Q: The target is a putative transcriptional regulator from Spirochaetales, possibly a single domain of it.

Target sequence: MDGIKERIKQVRTFLNISQREFSKRIFISPTLLGEIELGNRKVKDRTILLISTEFNVNKDWLLNGDGDMFSVPPPDIQLEKLIDIFKQLDKPLRDYLLEQSKGLLKIQKENIDKE

Starting minibinder: EEEEEEEDEEEDREQMQKMEARMRREVREYERYARKMKEIKRRGGGGEEAFMELLKLEPILLRLKKRLILLAKLMIIVILEDEQ

Here is the predicted structure of the unmutated complex.
Amino acid sequence: MDGIKERIKQVRTFLNISQREFSKRIFISPTLLGEIELGNRKVKDRTILLISTEFNVNKDWLLNGDGDMFSVPPPDIQLEKLIDIFKQLDKPLRDYLLEQSKGLLKIQKENIDKE
Amino acid sequence: EEEEEEEDEEEDREQMQKMEARMRREVREYERYARKMKEIKRRGGGGEEAFMELLKLEPILLRLKKRLILLAKLMIIVILEDEQ
Repeated sequence: MDGIKERIKQVRTFLNISQREFSKRIFISPTLLGEIELGNRKVKDRTILLISTEFNVNKDWLLNGDGDMFSVPPPDIQLEKLIDIFKQLDKPLRDYLLEQSKGLLKIQKENIDKE
Repeated sequence: EEEEEEEDEEEDREQMQKMEARMRREVREYERYARKMKEIKRRGGGGEEAFMELLKLEPILLRLKKRLILLAKLMIIVILEDEQ
């Protein structure tokens, strides 16, 4: 009954932006977005992912109605805690922590860029 | 039918072209500000004036970097869906 097309329209109207602006941000035509919201076109998985990523929409909510409309904010709390710890460390220990963090970031990037 | 498949293929092609064009534009803007920051560091050394200029530029670069990262994520989505 309530479907993804209604939830897409809900996101756009909640953000208070036009179909033209919404479609521009996810790189589809305003005509296609209009047809999606009317139920005249299927919503591709790609479009679902673009909406979720661009507007920080909860993918499970968009698909199924599960949870909140928007994703939980990034865990800035963890970053704040790390910053507080970093400020309290002596320089040699800060350098050590930074070096280990660079290593973890490199490992993460290699997994994304793997050939 | 056949018209529906043709529209989907053309829409996909246009989508990628728009993303590529915007990515090129965003990269140029980021690089322009990054060069400004490098130039200030090269000329100014560690003086207070250079520090204040860098403080003004840093939030601009951060905002541009966030936009680039988001755009890159969107392009990856499109590229990976084309493989399926």

A: Every structure and every statement about binding here comes from computation, not from experiment.

Q: The first mutant is K73L, on the binder's second helix, where Lys73 rests against the target's Thr53. How does it fare?

A: It comes out behind in the prediction, with no reliable bound arrangement. Leucine may suit this spot less than a long, charged side chain does. The starting design remains the incumbent.

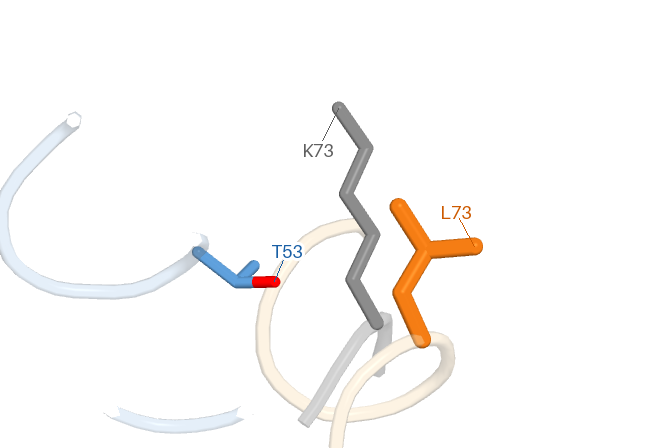
K73L beside the target's Thr53, with the old side chain gray, the new one orange and target residues blue. Throughout, dashed lines are the polar contacts of just the one model drawn; the discussion ignores those that don't recur across predictions.

Q: What about L74M? The binder's Leu74 lies against the target's Phe27, Leu50, Thr53 and Glu54.

A: The score is about level, so the incumbent stays. Methionine, also hydrophobic, reaches the same residues, although the binder shifts and its Ile77 leaves Thr53.

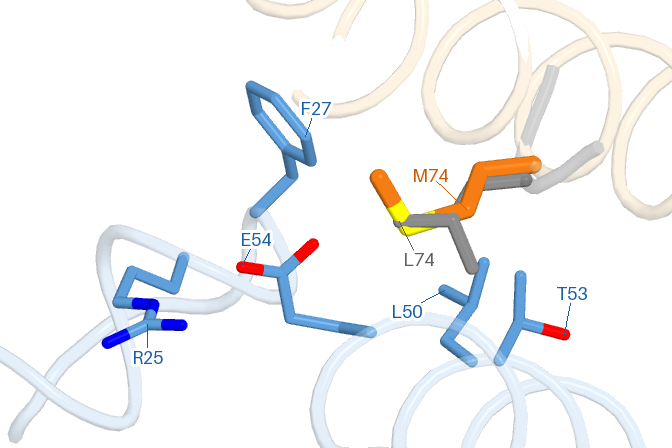
L74M among the target's Phe27, Leu50, Thr53 and Glu54.

Q: On the binder's first helix, Glu7 forms a salt bridge with the target's Arg41. What does E7R do?

A: The predicted effect is positive, and this becomes the incumbent. Arg7 sits near the like-charged Arg41, and the binder moves, losing contacts from its Leu70 to Glu54, Lys73 to Thr53 and Leu74 to Phe27. These changes do not explain the gain.

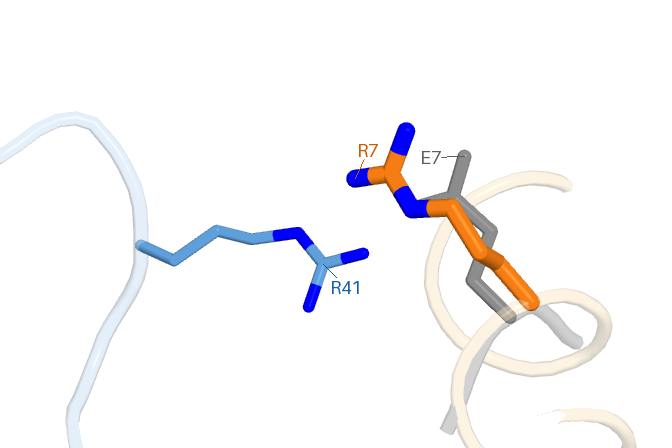
E7R next to the target's Arg41.

Q: Next come R7D and E11W. The binder's Arg7 is near the target's Arg41, and its Glu11 makes a salt bridge to that residue.

A: Predicted affinity falls sharply, and no dependable pose emerges. Replacing the Glu11 charge pair with a bulky ring could be responsible, but so could undoing Arg7. Neither edit is kept.

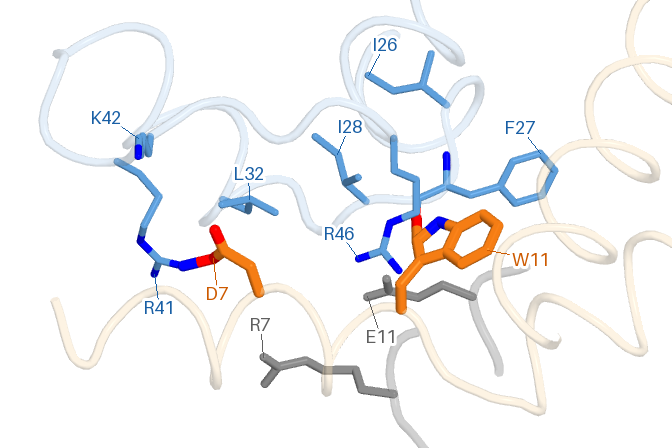
R7D and E11W, with target residues including Phe27, Arg41 and Arg46.

Q: And I76L with I79A? The binder's Ile76 only grazes the target's Leu82, and Ile79 has no lasting partner.

A: The prediction hardly moves, leaving the incumbent in place. Neither new residue holds a target contact, which suggests both positions are peripheral. The binder's Met19 picks up the target's Leu50, and Leu70 gains Thr53, without evident benefit.

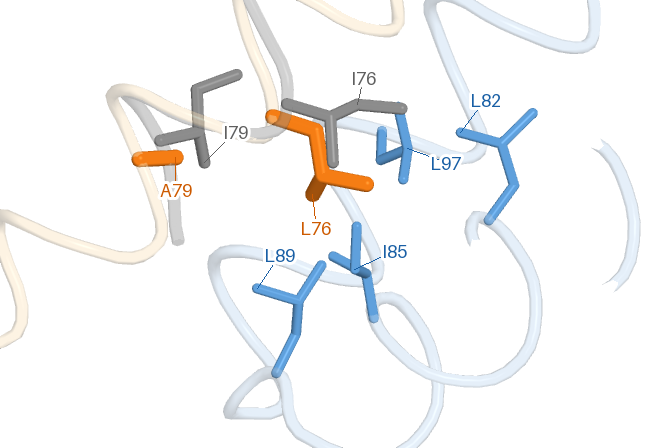
I76L and I79A, with the target's Leu82, Ile85, Leu89 and Leu97.

Q: Now take E11W, D12E, Q15E and A72L. The binder's Glu11 pairs with the target's Arg41, and Asp12 with Lys44 and Arg46. Gln15 touches Phe27 and hydrogen-bonds to Arg46 and the backbone of Ile26 and Phe27. Ala72 has no steady contact.

A: This mutant is far inferior by the score, cannot be placed with confidence and is dropped. Glutamate lacks the amide hydrogens that glutamine can donate to backbone carbonyls, a plausible cost. E11W again features in a large loss, but no edit is isolated.

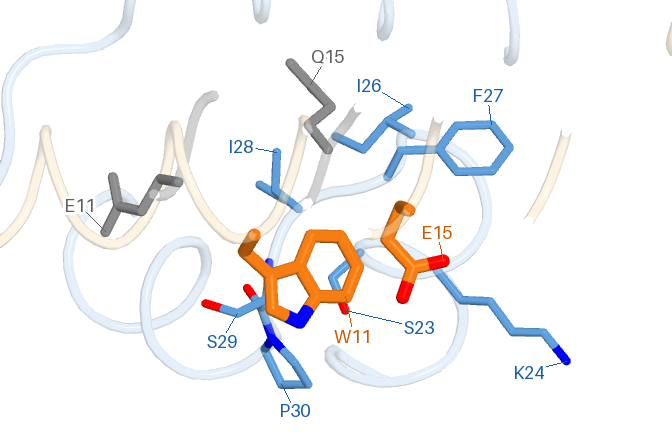
Q15E and E11W, with target residues including Ile26, Phe27 and Ile28.

Q: What happens with L71V and L74R? The binder's Leu71 touches the target's Phe27, while Leu74 meets Leu50, Thr53 and Glu54.

A: The pair comes out far behind in the prediction, without a trustworthy pose, and is discarded. Valine may be too short to reach Phe27, or arginine's bulk and charge may fit poorly beside Leu50.

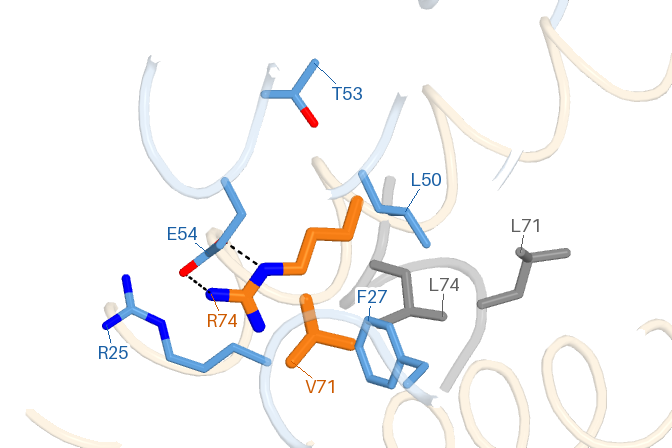
L71V and L74R near the target's Phe27, Leu50, Thr53 and Glu54.

Q: Consider K18R with K56V. The binder's Lys18 just brushes the target's Phe27, and Lys56 makes no stable contact.

A: Predicted affinity rises, and both edits enter the incumbent. Arg18 lies against Phe27 and Val56 against the target's Phe86. As the pose shifts, the binder's Arg63 reaches Ile83 and Leu74 leaves Glu54. Covering the aromatic rings probably helps, though the credit cannot be divided.

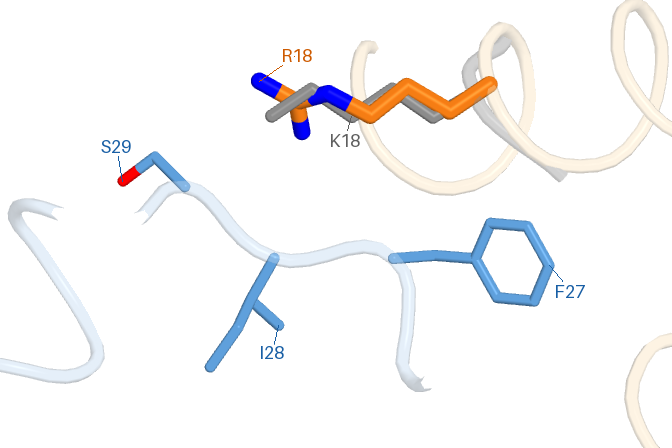
K18R beside the target's Phe27, Ile28 and Ser29.

Q: How about R63Y with L74Q? The binder's Arg63 contacts the target's Ile83, and Leu74 contacts Leu50 and Thr53.

A: This mutant is superior by the score and takes over as incumbent. Tyr63 spans the target's Glu80 and Ile83. Gln74 keeps Leu50 and hydrogen-bonds to Thr53 and Glu54, while the binder's Arg18 gains a bond to the Phe27 backbone. Glutamine seems suited to a partly polar patch, but the tyrosine could equally account for the gain.

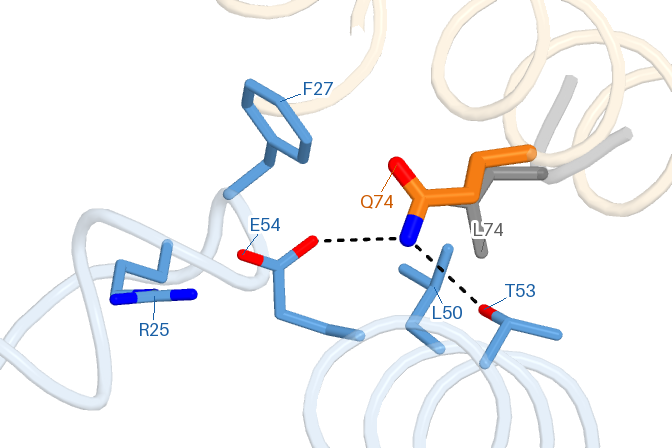
L74Q among the target's Phe27, Leu50, Thr53 and Glu54.

Q: The next mutant has R18L, Y33E, L71N and E81Q. The binder's Arg18 and Leu71 touch the target's Phe27, and Tyr33 touches Lys87; Arg18 and Tyr33 also bond to their partners' backbones. Glu81 holds Arg46 by a salt bridge and a backbone bond, close to the like-charged Asp45.

A: The predicted effect is negative, so the incumbent stands. Leu18 scarcely reaches Phe27, Asn71 loses it, and Glu33 only skims the target's Lys87 and Arg94. Gln81 touches Arg46 and Leu49 without the polar bonds. Thinner packing at several sites is a likely cause.

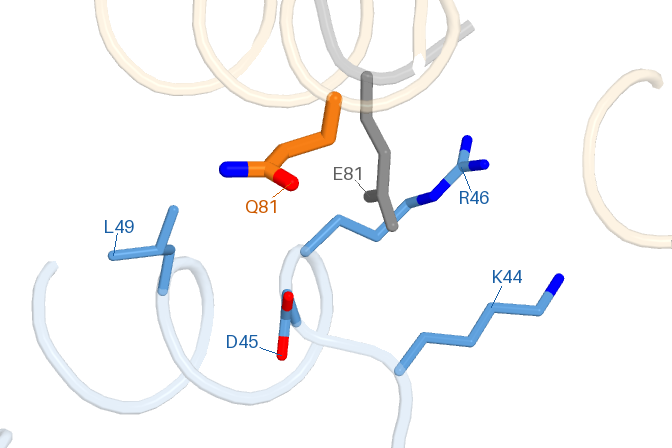
E81Q with the target's Lys44, Asp45, Arg46 and Leu49.

Q: What of E2S, at the start of the binder, where Glu2 has no regular target contact?

A: Predicted affinity is essentially unchanged, and the edit is not kept. Serine makes no contact either, as expected this far from the target.

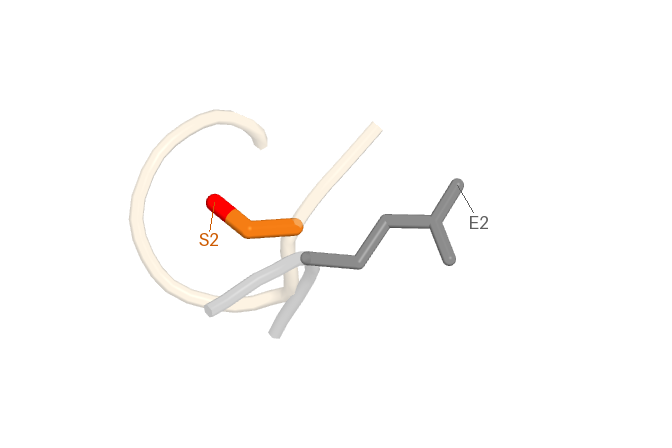
E2S, with no target residue close enough to be drawn.

Q: And R13A with V78L? The binder's Arg13 has no steady partner, and Val78 sits against the target's Arg46 and Leu50.

A: They draw level with the incumbent, which stays. Ala13 remains uninvolved, and the larger Leu78 also reaches the target's Leu49. The binder's Asp8 and Glu11 gain salt bridges to Lys44, but Glu81 loses its packing against Arg46, so the changes may cancel.

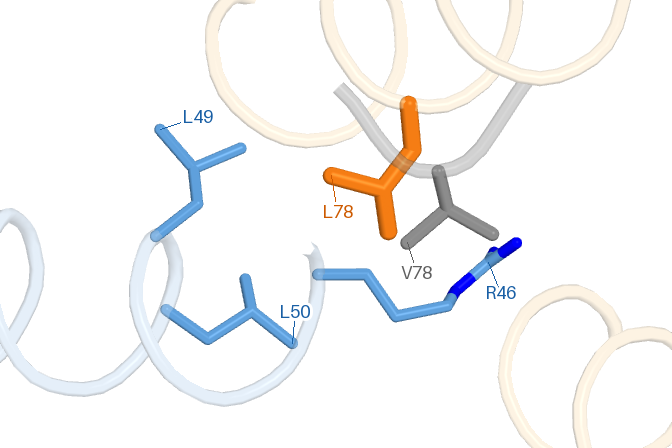
V78L beside the target's Arg46, Leu49 and Leu50.

Q: The binder's Tyr33 leans on the target's Lys87 and hydrogen-bonds to its backbone. What does Y33F do?

A: It comes out ahead in the prediction and is carried forward. Phe33 keeps the contact with Lys87 without the hydrogen bond. The ring against lysine's hydrocarbon stem appears to be what counts; the hydroxyl may not have repaid the cost of shedding water.

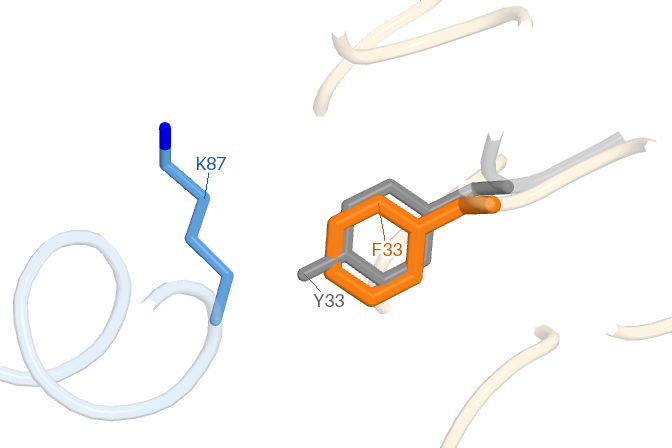
Y33F against the target's Lys87.

Q: Then D12N. The binder's Asp12 forms salt bridges with the target's Lys44 and Arg46, and nestles against the latter.

A: The predicted effect is neutral, and the incumbent is retained. Asn12 hydrogen-bonds to both residues, while the binder's Asp8 and Glu11 pair with Lys44, perhaps making up for the lost charge.

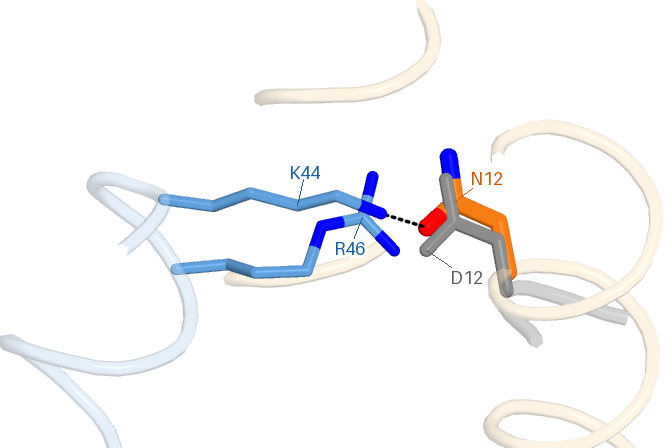
D12N with the target's Lys44 and Arg46.

Q: What about Q74Y? The binder's Gln74 touches the target's Leu50 and hydrogen-bonds to Thr53 and Glu54.

A: Predicted affinity falls, so glutamine stays. Tyr74 touches Phe27, Leu50, Thr53 and Glu54 and still bonds to Glu54, but loses the bond to Thr53. That loss, or the ring's bulk, may outweigh the wider contact.

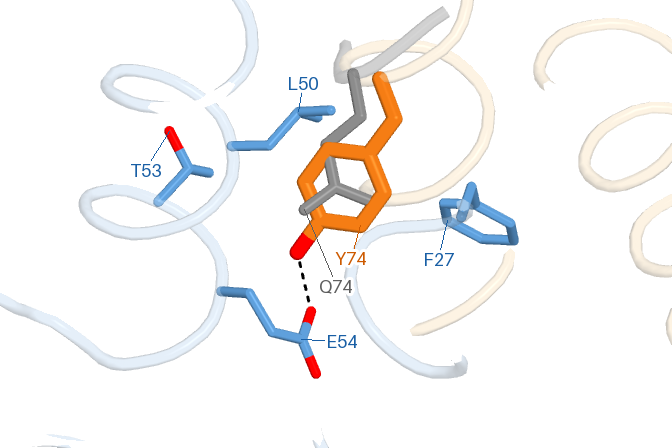
Q74Y among the target's Phe27, Leu50, Thr53 and Glu54.

Q: Suppose D12N comes with E81M. The binder's Asp12 bridges the target's Lys44 and Arg46, and Glu81 bonds to Arg46 while pressing against Asp45.

A: The score shows no real difference, and neither edit is adopted. Asn12 behaves as before, and Met81 lies along the target's Asp45, Arg46 and Leu49. Added packing and relief from the like charge of Asp45 may offset the lost salt bridge.

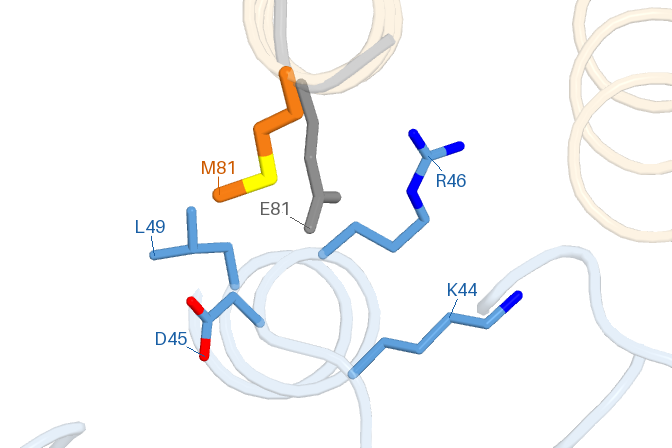
E81M with the target's Lys44, Asp45, Arg46 and Leu49.

Q: Now D12N joins K36E, L55A and E83A. The binder's Asp12 pairs with the target's Lys44 and Arg46, while Lys36, Leu55 and Glu83 have no persistent contacts.

A: The predicted effect is positive, making this the incumbent. Asn12 again hydrogen-bonds to both partners, and neither alanine engages the target. Glu36 forms a salt bridge with the target's Arg94, and the binder's Glu53 gains one with Lys91, though its Arg32 comes near the like-charged Arg94. Since D12N alone is neutral, K36E is a plausible source of the gain, but it is not isolated.

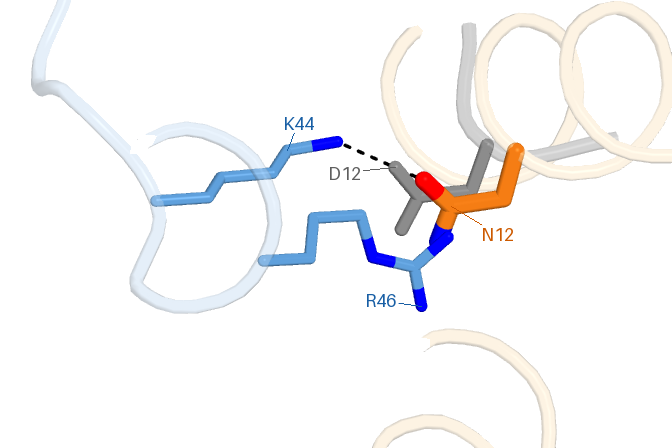
D12N beside the target's Lys44 and Arg46.

Q: Which design is best overall?

A: That last mutant, which is far superior to the start by the score and has a confidently predicted interface. It carries E7R, D12N, K18R, Y33F, K36E, L55A, K56V, R63Y, L74Q and E83A.

Final sequence: EEEEEERDEEENREQMQRMEARMRREVREYERFAREMKEIKRRGGGGEEAFMELAVLEPILLYLKKRLILLAKQMIIVILEDAQ

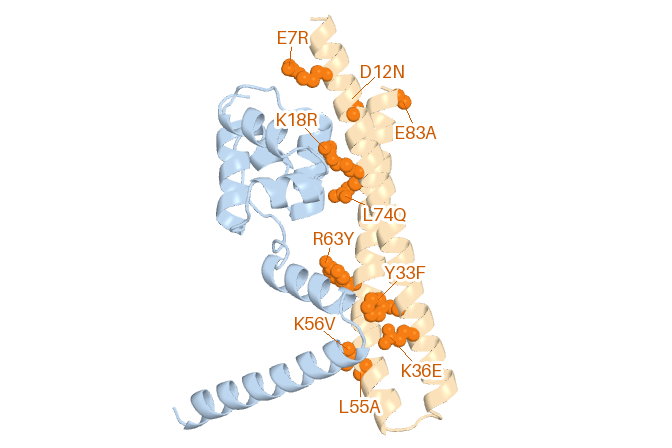
The final complex, with the target pale blue, the binder pale orange and the side chains that differ from the start as orange spheres.

Q: What does this target want from a binder?

A: The predictions favor surrounding the target's Phe27 with the binder's Gln15, Arg18, Met19, Arg22 and Leu71. They favor glutamine at binder position 74, bonding to Thr53 and Glu54, flanked by the hydrophobic Leu70 and Ile77. Along the target's last helical stretch, they favor the binder's Tyr63 on Ile83, Val56 and Ile60 on Phe86, and Phe33 on Lys87; of these, only Phe33 is supported by a lone edit.

Acidic binder residues meet the target's basic ones: Glu11 with Arg41, Glu81 and Asp82 with Arg46, Glu29 with Lys87, Glu53 with Lys91 and Glu36 with Arg94. Charge pairing is no fixed rule, however, since binder position 7 scores better with arginine than glutamate, position 12 accepts asparagine, and position 81 tolerates methionine alongside it.

The predictions argue against leucine at binder position 73 and tyrosine at 74. More tentatively, because these edits come only in combinations, they disfavor tryptophan at 11, glutamate at 15, arginine at 74 and shorter side chains at 18 and 71.